Side-chain replacements in a nanobody against an AlpA family regulator

The target is an AlpA family transcriptional regulator from Pseudomonadota: MHQFDKLPDSAFVRQAQLLGSVLPFSGTTLWRMVKEAKFPSPVKLGAGVTAWRVGTVRAWLREREASAQKVVVGVDS

The starting binder is a nanobody, numbered sequentially along its chain: QVQLVESGGGMVQPGGSLRLSCAASGFTFSYRNMHWVRRAPGKGPEWVSTIDSYGILTSYADSVEGRFTISRDNAKNTLYLQMNSLKPEDTALYYCAKEEWDIEKSTIGYWGQGTQVTVSS

The predicted pose of the binder on its target:
Amino acid sequence: MHQFDKLPDSAFVRQAQLLGSVLPFSGTTLWRMVKEAKFPSPVKLGAGVTAWRVGTVRAWLREREASAQKVVVGVDS
Amino acid sequence: QVQLVESGGGMVQPGGSLRLSCAASGFTFSYRNMHWVRRAPGKGPEWVSTIDSYGILTSYADSVEGRFTISRDNAKNTLYLQMNSLKPEDTALYYCAKEEWDIEKSTIGYWGQGTQVTVSS
């Protein structure tokens, strides 16, 4: 797959590493979702760096996959 | 609408312990970084501790590090502060606070009513 799938949960990724390859939406959509608490908040790592833990993004993606399966086929609980 | 309700405060002797709780509703708790802030008599607000949305990254003010532990239970929408080895200078109104984000910038935008902690002999 791509490099995100190889990262450990403890790694950090920035916006550019997520958009287009991991997340199928624009930066504008990403920040609107963060503002509205529909996507997890990043953390500040110092020196102006804003990033997400890979494990946090993966947890969000798993929730989205489960929701899609419930709509189409059934519940994966 | 966002609600943050603190509890668990009270009176305790120096050296004692308390565990504060904060019940959160009206937003996706597991997507937000959370904070504890306190206000001592005659002083402005003082940041105490922060925990990230996943509950792994924590940070503390120097005055409380080693004595206080922030934690969260995302399944119960609850934030906690375990306070050990309490000192009279820890006497304050303790607030649970929700982090707000707007395009790469964050603020502490929502506070609860607070829970009073009084440490006196």

Every structure and binding outcome here is computed, and none has been measured.

What does arginine in place of the binder's Tyr54, in CDR2, do to binding? Predicted binding becomes weaker, so the starting design remains the incumbent. Tyrosine rests against the target's Arg53, while the variant cannot be placed reliably. Repulsion between two neighboring arginines is a plausible cause.

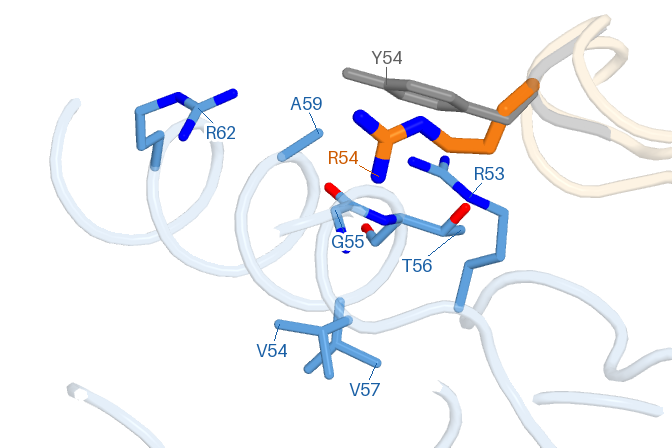
Arginine (orange) in place of Tyr54 (gray), laid onto the earlier design's pose, with target residues including Arg53, Thr56 and Arg62 in blue. Each close-up shows one of several predicted models, with close polar atoms joined by dashes; the text counts only contacts that most of the models share.

Does tyrosine in place of the binder's Trp101, in CDR3, damage binding? It does; modelled binding suffers, and tryptophan stays. Its double ring touches the target's Trp31, Val34, Ser41, Pro42, Lys44 and Thr50. The variant's pose is uncertain, but a single ring probably cannot cover that patch.

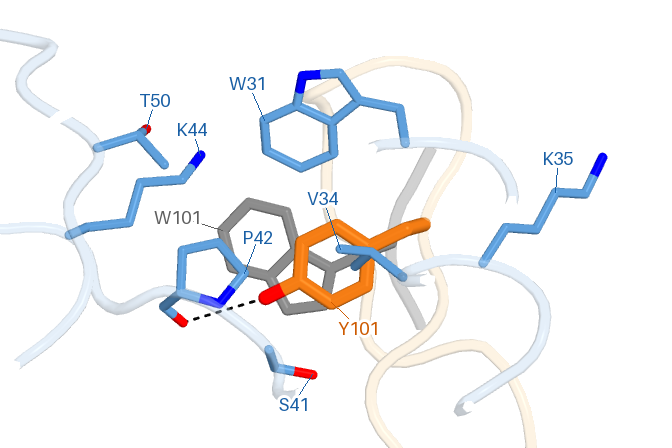
Tyrosine in place of Trp101, near the target's Trp31, Val34, Pro42 and Lys44.

Would histidine in place of the binder's Tyr31, in CDR1, strengthen, weaken or preserve binding? Strengthen it, by this prediction, and the variant becomes the incumbent. Both rings lie along the target's Ala37 to Pro40, and both residues hydrogen-bond to its Ser41 and Glu63. Histidine loses contact with the target's Trp60 but bonds to the Ala37 backbone, as the binder's Thr28 ceases to. The binder's Tyr54 also shifts from the target's Arg53 to Ala59. A compact polar ring may suit this loop better.

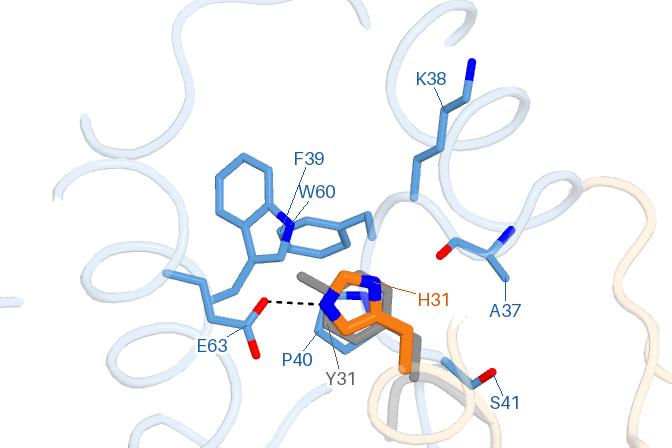
Histidine in place of Tyr31, with the target's Ala37 to Ser41, Trp60 and Glu63.

What follows from threonine in place of the binder's new His31? Binding is predicted to weaken, so histidine stays. No dependable pose emerges, but threonine is probably too short to reproduce the ring's packing on the target loop and its hydrogen bonds to Ala37 and Glu63.

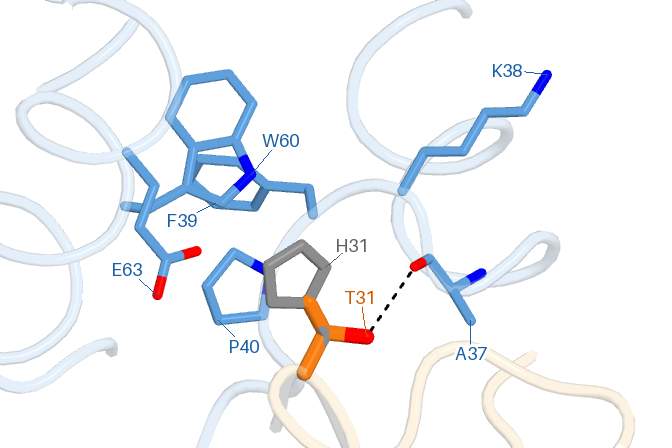
Threonine in place of His31, with the target's Ala37 to Pro40 and Glu63.

Is binding harmed by isoleucine in place of the binder's Arg32, in CDR1? It isn't; predicted binding improves, and the replacement is kept. Arginine hydrogen-bonds to the target's Ser41 and the backbone of Val34 and Lys35. Isoleucine retains only the packing against Ala37, and the binder's Tyr54 loses a contact with the target's Thr56. These losses do not explain the gain, though arginine's bonds may fail to repay the cost of drawing its charge out of water.

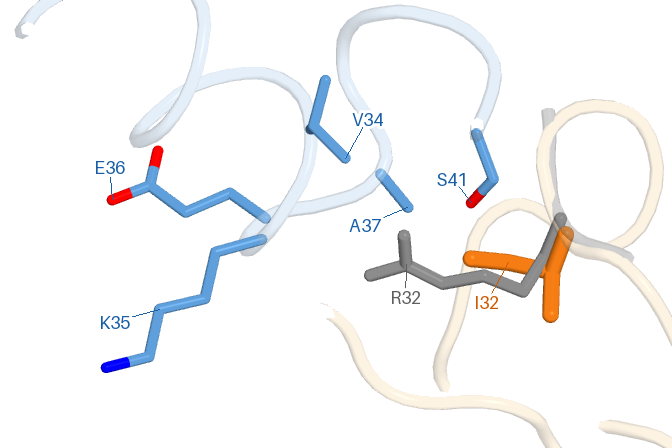
Isoleucine in place of Arg32, near the target's Val34, Lys35, Ala37 and Ser41.

Do tryptophan in place of Glu99 and lysine in place of Glu104, both in the binder's CDR3, together strengthen, weaken or preserve binding? They weaken it greatly, by this estimate, and neither is kept. Glu99 only grazes the target's Ser41 and Pro42, while Glu104 lies against its Trp31 and bonds through the backbone to its Lys44. The variant has no trustworthy pose. Added bulk or lost negative charge could be responsible, and this round cannot separate the replacements.

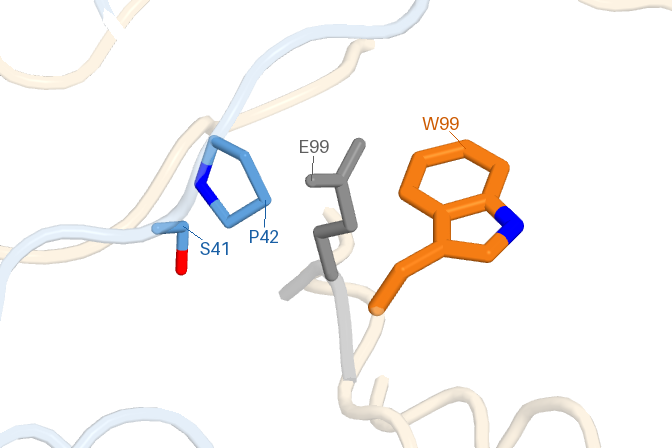
Tryptophan in place of Glu99, laid onto the earlier design's pose, with the target's Ser41 and Pro42.

What happens with arginine in place of Ser30 in the binder's CDR1, together with valine in place of Ile103 in CDR3? Computed binding becomes stronger, and both carry forward. Serine has no consistent partner, whereas arginine forms a salt bridge with the target's Glu63, which gives up its bond to the binder's His31. Valine, like isoleucine, touches the target's Trp31. The salt bridge is an appealing explanation, but neither replacement is tested alone.

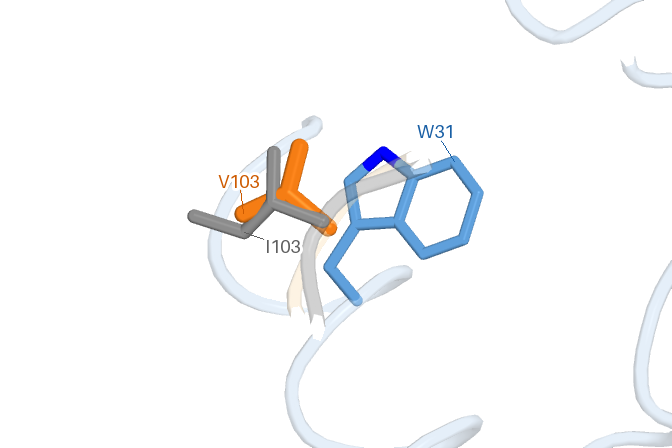
Valine in place of Ile103, beside the target's Trp31.

Does histidine in place of the binder's Trp101 damage binding? It does; predicted binding suffers, and the incumbent stands. Histidine keeps the target's Val34 and Pro42 but loses Trp31, Lys44 and Thr50, suggesting that it is too small for this site.

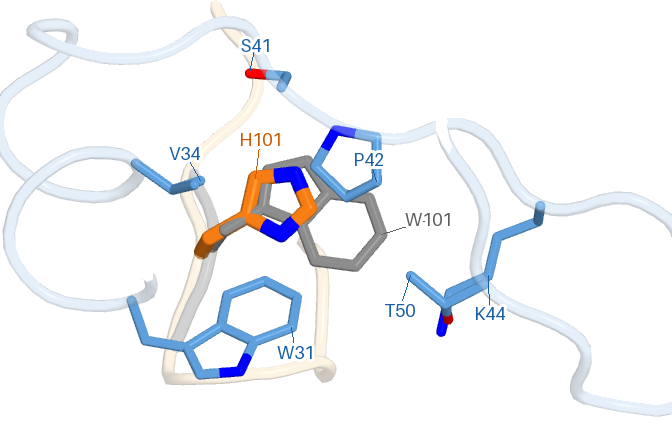
Histidine in place of Trp101, with the target's Trp31, Val34, Pro42, Lys44 and Thr50.

On the present incumbent, would tyrosine in place of Trp101 strengthen, weaken or preserve binding? Weaken it sharply, by this prediction, so tryptophan remains. Tyrosine touches the target's Trp31, Val34, Ser41 and Pro42 and hydrogen-bonds to the Pro42 backbone. That apparently cannot make up for losing Lys44 and Thr50.

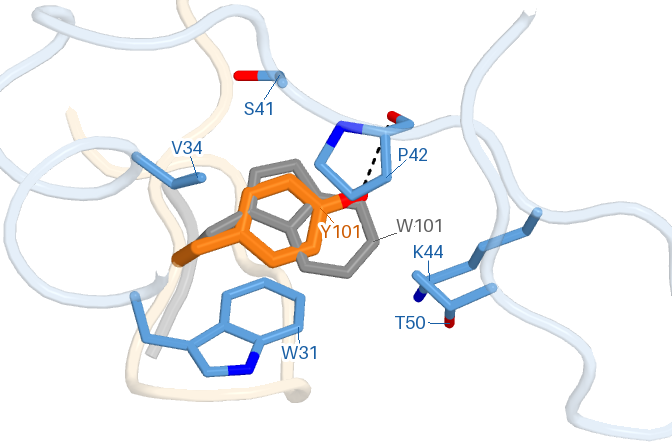
Tyrosine in place of Trp101, with the target's Trp31, Ser41, Pro42, Lys44 and Thr50.

What consequence does asparagine in place of the binder's Glu99 have? Modelled binding becomes much weaker, and the replacement is dropped. Glutamate merely brushes the target's Ser41 and Pro42, and asparagine makes no lasting contact, so contacts hardly explain the loss. Glutamate may supply useful charge or support the shape of CDR3.

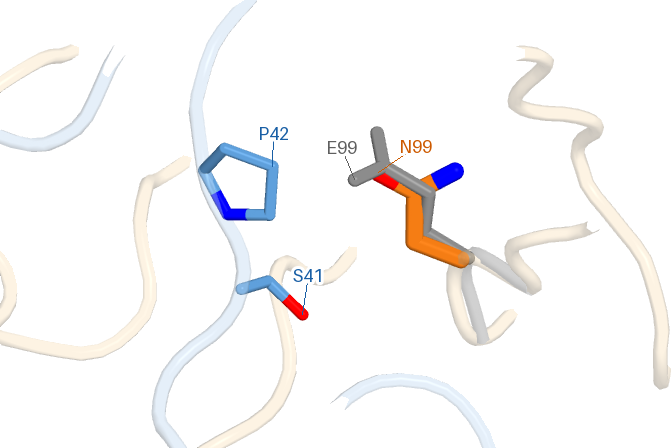
Asparagine in place of Glu99, near the target's Ser41 and Pro42.

Is aspartate in place of the binder's Trp101 harmful? It is; predicted binding suffers badly, and the incumbent holds. The variant cannot be positioned with confidence. A short, charged side chain presumably makes a poor cover for the target's largely nonpolar Trp31, Val34 and Pro42.

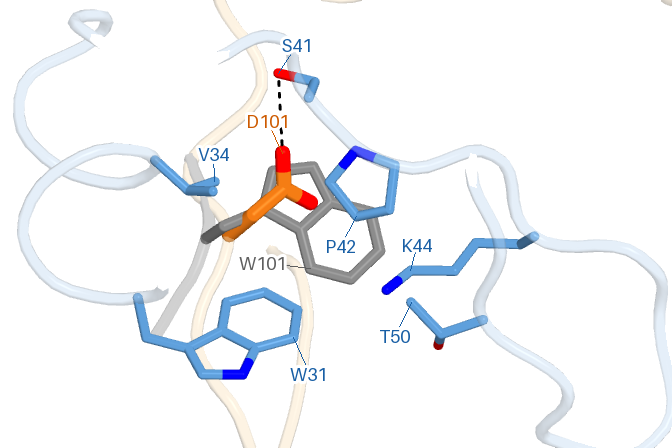
Aspartate in place of Trp101, with the target's Trp31, Val34 and Pro42.

Would tryptophan in place of the binder's Val103 strengthen, weaken or preserve binding? Roughly preserve it, by this estimate, so valine stays. Tryptophan keeps the contact with the target's Trp31 and reaches its Gly27 and Thr28, while the binder's Glu104 gains a hydrogen bond to the target's Gln15. The added contacts bring no evident benefit.

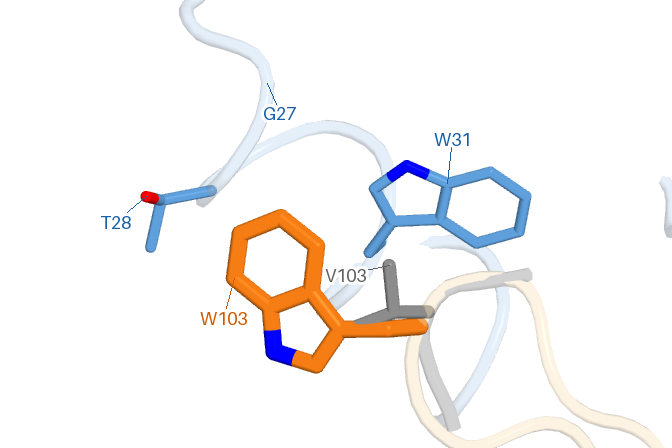
Tryptophan in place of Val103, with the target's Gly27, Thr28 and Trp31.

What comes of histidine in place of the binder's Arg30, combined with phenylalanine in place of its Trp101? Binding is expected to weaken, and both are dropped. The salt bridge to the target's Glu63 gives way to hydrogen bonds from the binder's His30 and His31. Phenylalanine meets the target's Trp31, Val34, Ser41 and Pro42 but misses Lys44 and Thr50. Either replacement could account for the decline in this round.

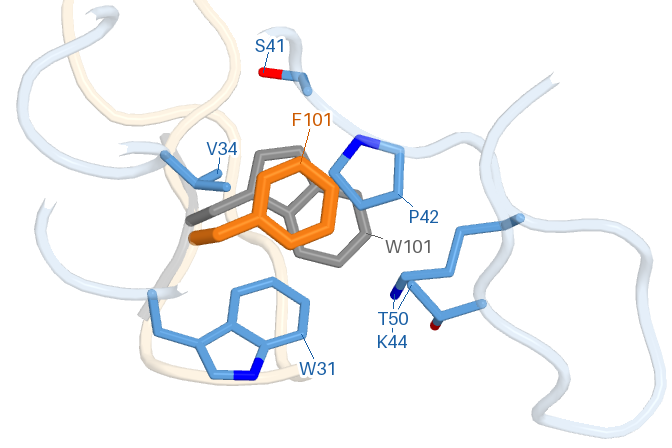
Phenylalanine in place of Trp101, with the target's Trp31, Val34, Pro42, Lys44 and Thr50.

Does isoleucine in place of the binder's Glu104 damage binding? It does; computed binding suffers, and glutamate stays. Both residues lean on the target's Trp31, so the contacts leave this unexplained. Negative charge may help near the target's Arg14 and Lys44.

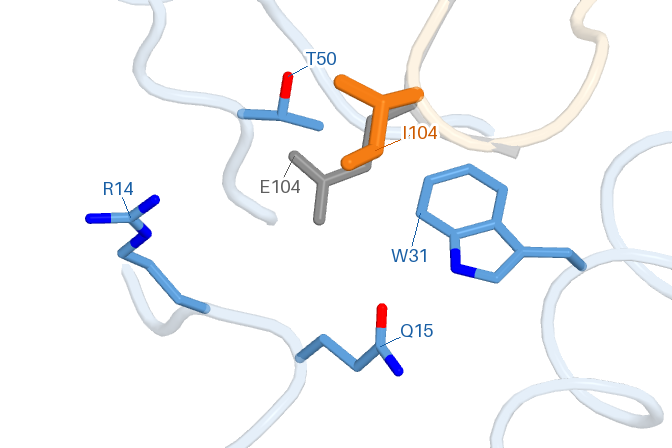
Isoleucine in place of Glu104, with the target's Arg14, Gln15, Trp31 and Thr50.

Would alanine in place of the binder's Tyr54 strengthen, weaken or preserve binding? Strengthen it, by this prediction, making a new incumbent. Tyrosine sits against the target's Thr56 and Ala59, whereas alanine scarcely reaches Arg53 and Thr56. Since arginine also fares poorly here, a large side chain may cost more than its contacts return.

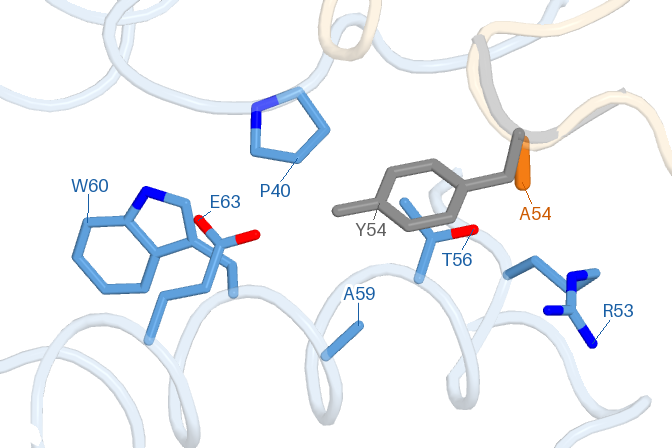
Alanine in place of Tyr54, near the target's Arg53, Thr56 and Ala59.

What effect does glycine in place of the binder's Val103 have? Essentially none; predicted binding is about the same, and valine stays. Contact with the target's Trp31 nearly vanishes, while the binder's Asp102 gains a salt bridge to the target's Lys35. The two may offset each other, or this side chain may simply matter little.

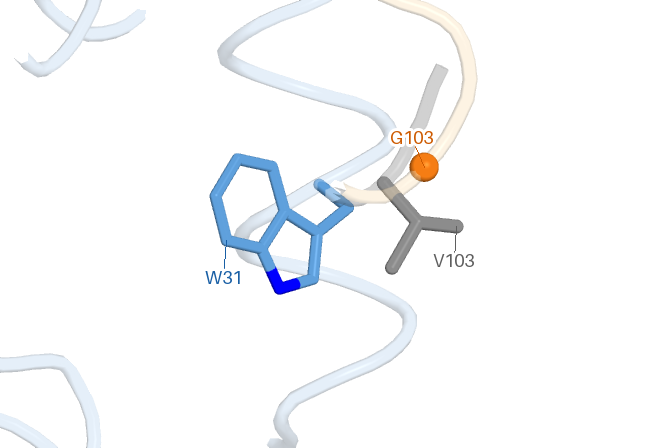
Glycine in place of Val103, beside the target's Trp31.

The best design of the series, predicted to bind far better than the start, carries Arg30, His31, Ile32, Ala54 and Val103: QVQLVESGGGMVQPGGSLRLSCAASGFTFRHINMHWVRRAPGKGPEWVSTIDSAGILTSYADSVEGRFTISRDNAKNTLYLQMNSLKPEDTALYYCAKEEWDVEKSTIGYWGQGTQVTVSS

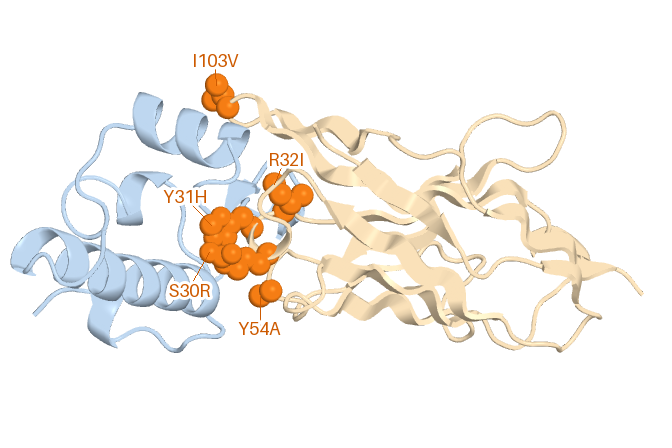
The whole final complex, with the target pale blue, the binder pale orange and the side chains that differ from the start as orange spheres.

The predictions favor an interface carried by CDR3 and CDR1. Binder position 101 wants tryptophan, spanning the target's Trp31, Val34, Pro42, Lys44 and Thr50. Along the target's Ala37 to Pro42 loop, they favor histidine at binder position 31 and nonpolar isoleucine at 32. Arginine at 30 pairs with the target's Glu63, though its benefit is seen only alongside another replacement. The binder's Asn33 bonds to the target's Pro42 backbone, its Ile56 meets Arg53, and its Leu57 meets Phe12 and Val43, but these three go untested.

Elsewhere on the binder, the predictions favor a small residue at 54 and glutamate at 99 and 104, despite their modest contacts, while 103 tolerates both glycine and tryptophan. They argue against shrinking Trp101, giving up either glutamate, threonine at 31, and arginine at 32 or 54.